Side-chain replacements in a minibinder against a carboxymuconolactone decarboxylase family protein

The starting design is an 88-residue helical minibinder, and its target is a carboxymuconolactone decarboxylase family protein from an Actinomycetota bacterium. Every structure here is a computer model, and every binding outcome is a prediction drawn from such models, with nothing measured.

Target sequence: MTGWPGGHASEASLLAVRSGLAEPLADLRAQTRHECPGRTAAIIDARIGQMITGQGGLEPFGELTDAEQAVVAVAEQFLLDAHGVDDALMARLTASYTPAETIAIMFQLAFADGFTKLRRVMGLPSDHQGGDD

Starting design: MSEFEDEFEDEDEDEEEEEENLELKAYLILFDSLNKVYERIEKFENDEKGKKMIKKFKKVKEIVREELAKYSDEELEEAYEKIKKLLR

Backbone model:
Amino acid sequence: MTGWPGGHASEASLLAVRSGLAEPLADLRAQTRHECPGRTAAIIDARIGQMITGQGGLEPFGELTDAEQAVVAVAEQFLLDAHGVDDALMARLTASYTPAETIAIMFQLAFADGFTKLRRVMGLPSDHQGGDD
Amino acid sequence: MSEFEDEFEDEDEDEEEEEENLELKAYLILFDSLNKVYERIEKFENDEKGKKMIKKFKKVKEIVREELAKYSDEELEEAYEKIKKLLR
């Protein structure tokens, strides 16, 4: 194996190699993790990952609450066409979540989208199924 | 192997290219995802905690934008097209 390292531990380490991004990105991700409910973040990661890679899904989470269904609906639309995340769809989200939680959910969507795609493009393992198991 | 294409000869110069710039691909993918989100959260700047969170977000987004600005439009477009093919 040559060229690309297959042993990267995380997406953040890749991005940190050559820029001043490491601390600001870590700070943003920590704030996101702090404000986004843990189960909600995992649901986002699972659905976004499934849509991008075709692997995994929401079965492990069982029945979703109305709030969680709204998060999934936003996540699905975000990936299909982000412009379609209109005021009505956002209102379903804000009906259940505070402003800070809503912002964190949106950040989690961006990270799940971007880092899952990055891992796929680079042939790195997915965090959804194999990374922690 | 890319040779599944119509090139049954060993003319594989297109396949001799090293893998694309890893950092460029990473910045493009991340920037695209961050841009999708920004348009949906800016209205929450009236919330005290939300404002602080959006400020952190803008800092990350600006750093990524500045890294991308180091590349020509042709380099960015070429990398973007390669990403699209890989994600298909």

The binder's first helix lies along the target's A110 to V121 stretch, and its second rests against target I103, M106 and F107. The third follows target L21 to E35, while the fourth reaches target K117, R120 and V121. Each trial makes replacements in the baseline, the best design so far, and is compared with it.

What does L34Y do in the binder's first helix? Predicted binding stays about the same. Leucine only grazes target A110, whereas tyrosine rests against both A110 and F111. Elsewhere, binder L30 gains target F115 and binder V37 loses target F107. The larger ring finds room without a clear benefit, so leucine stays.

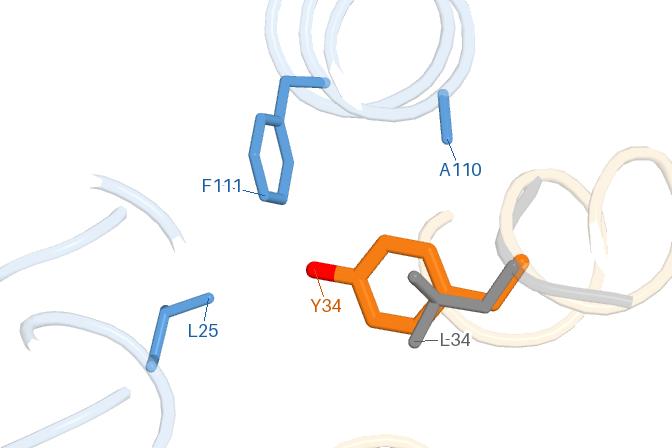
L34Y near target L25, A110 and F111, with the old side chain gray, the new one orange and target residues blue. Throughout, dashed lines are the polar contacts of just the one model drawn; the description keeps to bonds found in a majority of the models.

What happens with K36G, in the loop after that helix? The design is predicted to bind better. Lysine lies against target F78 and A82 and forms a salt bridge with D113, but it also sits near the positive K117. Glycine keeps only faint contact with F78 and A82, and binder D32 is no longer close to the negative target D113. Relief from these like-charge pairings may outweigh the lost bridge, and glycine may also ease the turn. K36G enters the baseline.

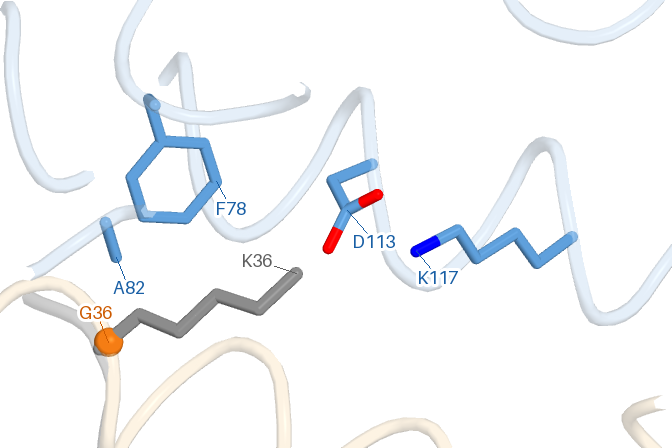
K36G with target F78, A82, D113 and K117.

How does the pair F57Y and Y71F fare? The modelled interaction is essentially unchanged. In the third helix, tyrosine 57 meets target L28 and F107 just as phenylalanine does, so the added hydroxyl finds no new partner. Binder loop position 71 has no lasting contact with the target in either form. Neither replacement is kept.

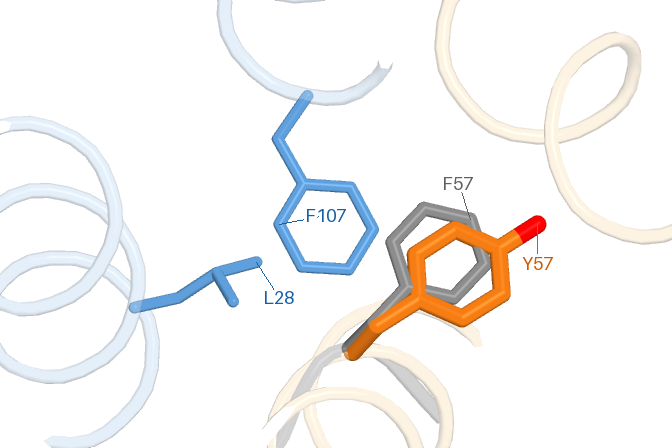
F57Y with target L28 and F107.

What comes of I41V in the second helix? The model finds binding about as likely as before. Valine is one carbon smaller, yet it still reaches target I103, M106 and F107. Either branched, nonpolar side chain appears to suit this oily patch, and the baseline retains isoleucine.

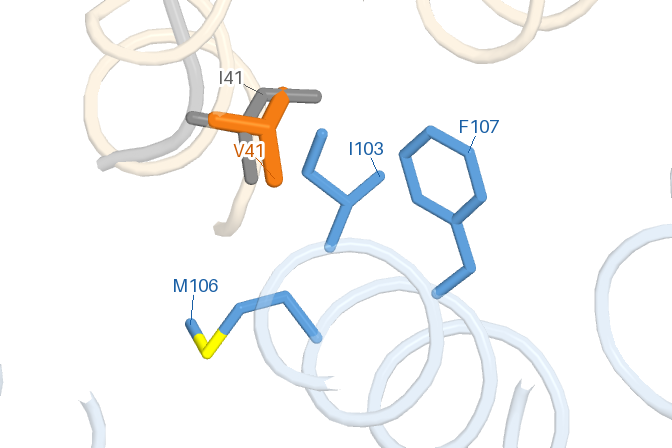
I41V with target I103, M106 and F107.

What if Y27A and V64L are made together? The result is a comparable predicted binder, and the pair is set aside. In the first helix, tyrosine covers target L15, R18 and L21, while alanine merely brushes L15. In the third, position 64 touches target L21 with either side chain. Binder L30 picks up target L25 and F115, which may compensate for the missing ring.

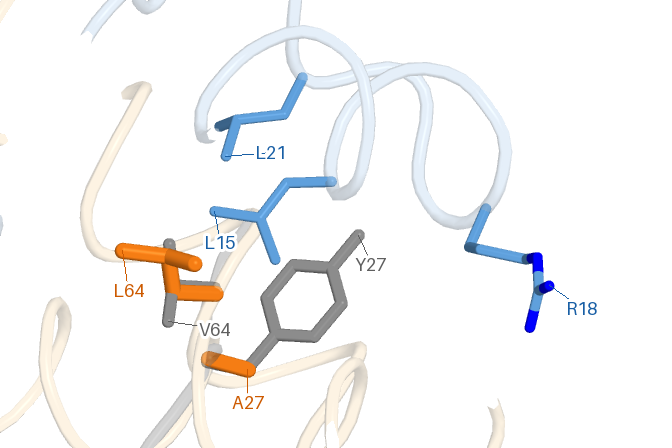
Y27A and V64L with target L15, R18 and L21.

What is the effect of K56L in the third helix? The modelled interaction gets weaker. Lysine makes a salt bridge with target D27 and a hydrogen bond to Q31. Leucine lies against D27 and L28 but can form neither bond, and the salt bridge from binder K49 to target E35 also disappears. New nonpolar contact apparently cannot make up for these polar pairings, so lysine remains.

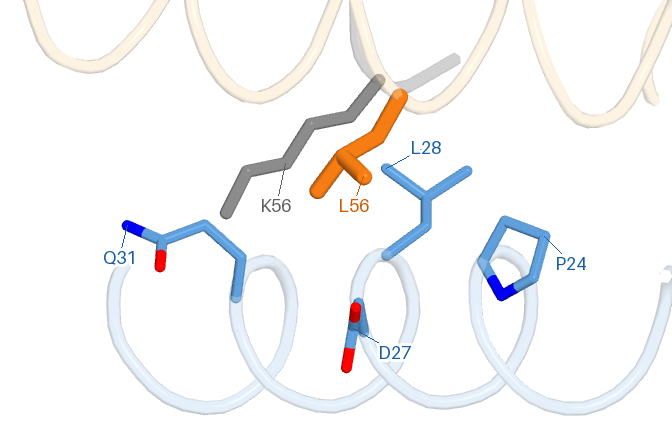
K56L with target P24, D27, L28 and Q31.

How does the second helix respond to F44Y? This variant is predicted to bind worse and is dropped. Phenylalanine sits among target M90, T94, P99, T102 and I103, and tyrosine loses M90 and P99. Binder K56 also gives up its hydrogen bond to target Q31. The extra hydroxyl may fit poorly here and nudge the ring out of place.

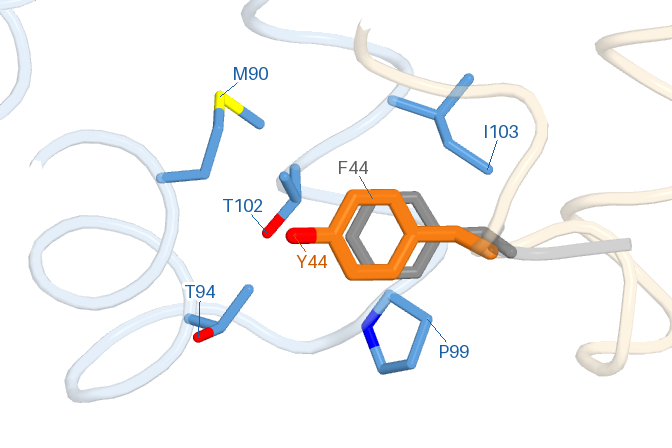
F44Y with target M90, T94, P99, T102 and I103.

And F44S, at the same position? There is little change in predicted binding. Serine keeps just a slight touch on target I103, and binder D47 leaves target P99. The contacts do not explain why so large a loss is tolerated. It does suggest that tyrosine's trouble is an awkward fit, since the ring itself is dispensable. Phenylalanine stays.

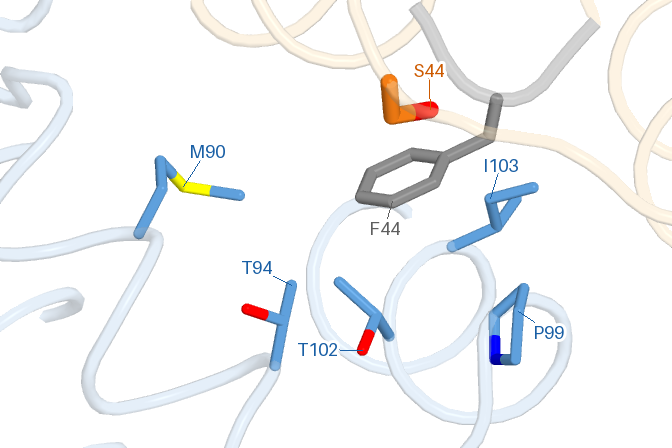
F44S with target M90, T94, P99, T102 and I103.

What does L86I bring to the fourth helix? It is computed to be roughly neutral. Leucine and isoleucine, alike in size and oiliness, both rest on target V121. A salt bridge between binder E23 and target R18 is lost without evident cost, and the baseline is unchanged.

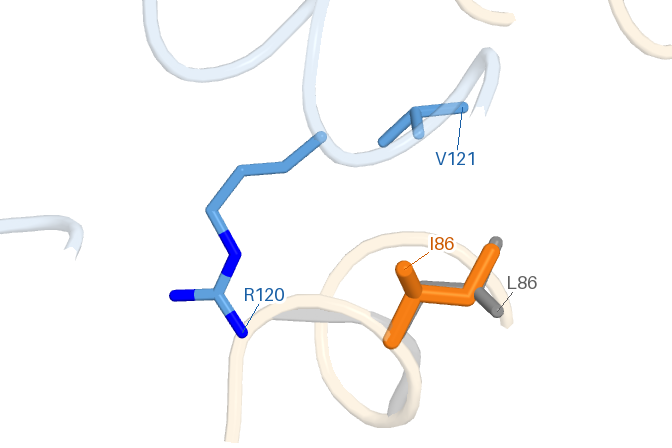
L86I with target R120 and V121.

What follows from F57W? The design is about as likely to bind as the baseline, by the model. Tryptophan contacts the same target L28 and F107, while binder V37 loses target A110. The site seems to accept a larger ring without rewarding it, so the replacement is not adopted.

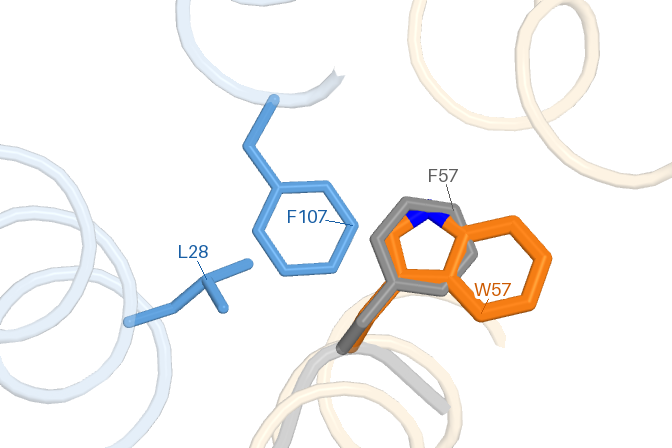
F57W with target L28 and F107.

How does I29A play out in the first helix? The design becomes a far poorer predicted binder. Isoleucine nestles against target G114, K117, L118 and V121, whereas alanine holds no consistent contact. Because G114 has no side chain, it probably leaves a hollow that isoleucine fills and a lone methyl group cannot. The baseline keeps I29.

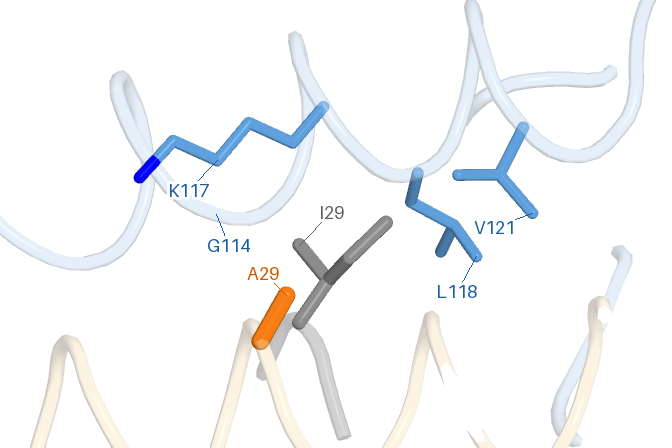
I29A with target G114, K117, L118 and V121.

What do A26L and L30Y do together in that helix? The modelled interaction gets much weaker, and both are discarded. Alanine 26 touches target L14, L15 and L118, but leucine retains only L118. Position 30 moves from target L15 to L25, G114 and F115, and binder S33 loses its hydrogen bond to the target G114 backbone. The added bulk may displace a closely fitted helix, though neither replacement can be blamed individually.

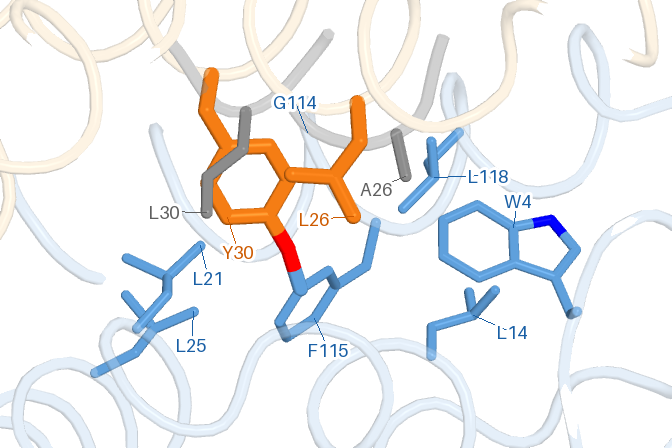
A26L and L30Y with target W4, L14, L21, L25, G114, F115 and L118.

Where does Y27R lead? It is computed to be unfavorable. Arginine keeps tyrosine's contacts with target L15 and R18 and hydrogen-bonds to the backbone of L14 and L15, but it loses L21 and puts a positive charge beside R18. Since alanine is tolerated here alongside V64L, repulsion is a likelier cause than the missing ring. Tyrosine remains.

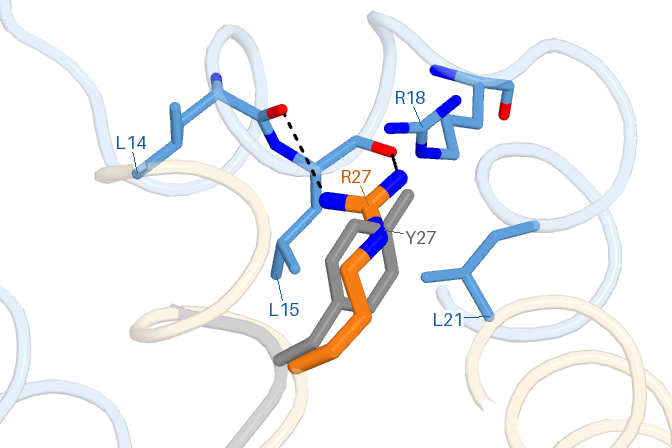
Y27R with target L14, L15, R18 and L21.

What about L87E in the fourth helix? By the model, the design is less likely to bind. Leucine lies against target K117, R120 and V121, and glutamate exchanges all of that for a salt bridge with K117. Lysine and arginine have long hydrocarbon stems, and covering these and the valine seems to be worth more than pairing charges. The baseline keeps leucine.

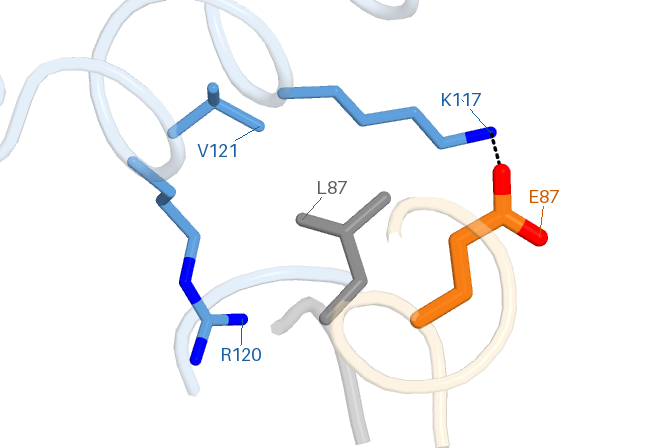
L87E with target K117, R120 and V121.

How do F44L and R88Q work in combination? Predicted binding holds about level, and neither is carried forward. Leucine 44 retains target T102 and I103 but loses M90, T94 and P99. At the binder's tail, arginine and glutamine alike only skim target R120. As with serine, a smaller side chain at 44 appears acceptable.

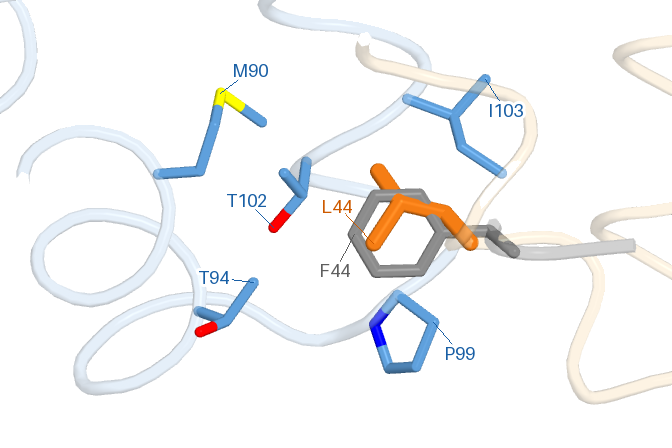
F44L with target M90, T94, P99, T102 and I103.

What results from F57V with K59Y in the third helix? The pair makes a poorer predicted binder and is left out. Valine still reaches target L28 and F107, and tyrosine meets P24 as lysine does. However, binder K56 loses its hydrogen bond to target Q31, and binder M53 and S33 lose target A100 and D113, respectively. The helix may sit differently, but the two replacements cannot be separated.

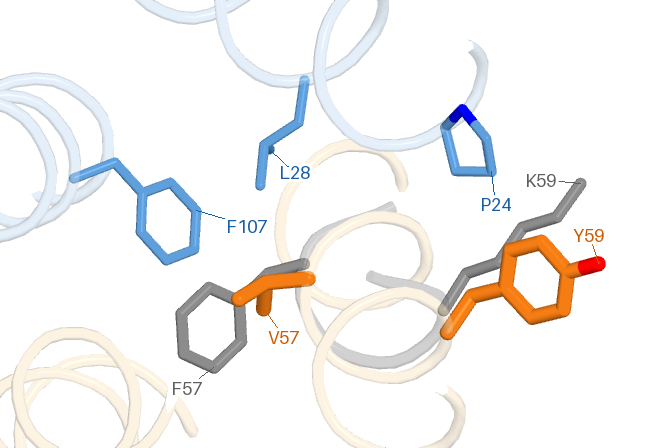
F57V and K59Y with target P24, L28 and F107.

What does K25F change in the first helix? The modelled interaction is much as before. Both side chains touch target V121, and the ring gains no other partner. Neither charge nor aromatic character seems decisive here, and lysine stays.

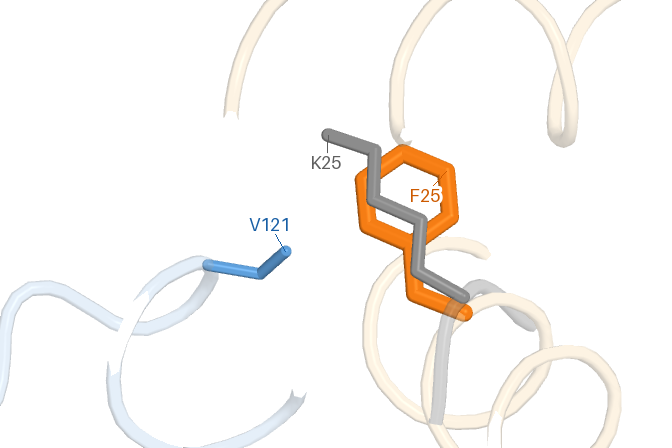
K25F with target V121.

What happens when L34F is joined by the loop replacement D47E? The design is predicted to bind better. Leucine 34 only grazes target A110 and F111, whereas phenylalanine settles against A110. Glutamate 47 touches target P99 as aspartate does. Binder S33 trades its hydrogen bonds with target D113 and the G114 backbone for one with the A110 backbone, and binder V37 loses target M106. A snugger first helix is plausible, but the earlier tyrosine ring at 34 brings no gain, and neither replacement is tried alone. Both enter the baseline.

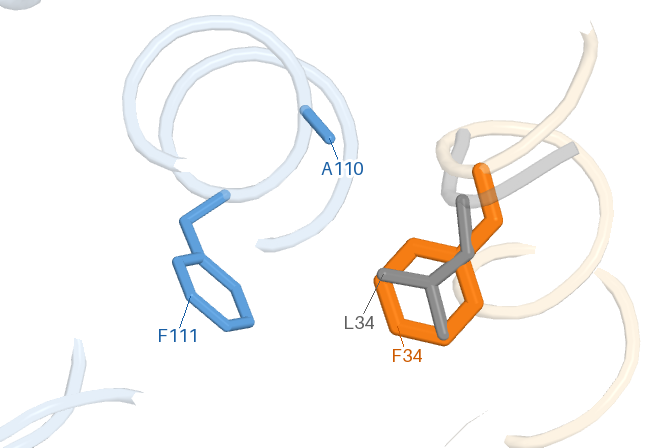
L34F with target A110 and F111.

How does E23L affect the first helix? The computed outcome is close to the baseline's. Glutamate touches target V17 and forms a salt bridge with R18, while leucine contacts L14 and V17. Binder E20 takes over the pairing with R18, which may cushion the change. Glutamate is retained.

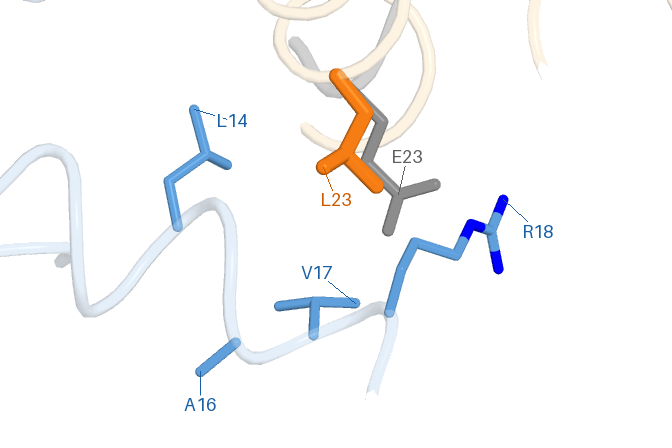
E23L with target L14, A16, V17 and R18.

The best design overall carries L34F, K36G and D47E. It is predicted to bind better than the starting design, and its interface is modelled with confidence.

Final design: MSEFEDEFEDEDEDEEEEEENLELKAYLILFDSFNGVYERIEKFENEEKGKKMIKKFKKVKEIVREELAKYSDEELEEAYEKIKKLLR

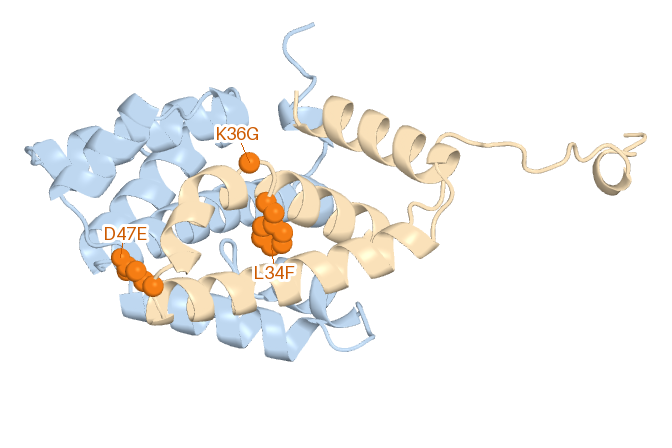
The whole final complex, with the target pale blue, the binder pale orange and the side chains that differ from the start as orange spheres.

What does this target want from a binder? The predictions most strongly favor a substantial nonpolar side chain at binder 29, like the isoleucine that lies against target G114, K117, L118 and V121. They also favor leucine at binder 87, across target K117, R120 and V121, and lysine at binder 56, paired with target D27 and Q31. Binder V37, I41, M53, F57 and V60 form a nonpolar face over target F107 and its surroundings, with valine accepted at 41 and other aromatic rings at 57. Glycine is preferred to lysine at binder 36, and F34 with E47 is favored as a pair.

The predictions argue against alanine at binder 29, leucine at 56, glutamate at 87, tyrosine at 44, and arginine at 27 beside target R18. They also disfavor enlarging 26 and 30 together, and combining F57V with K59Y. Across these models, a new salt bridge or a longer list of neighbors is no guarantee of stronger predicted binding.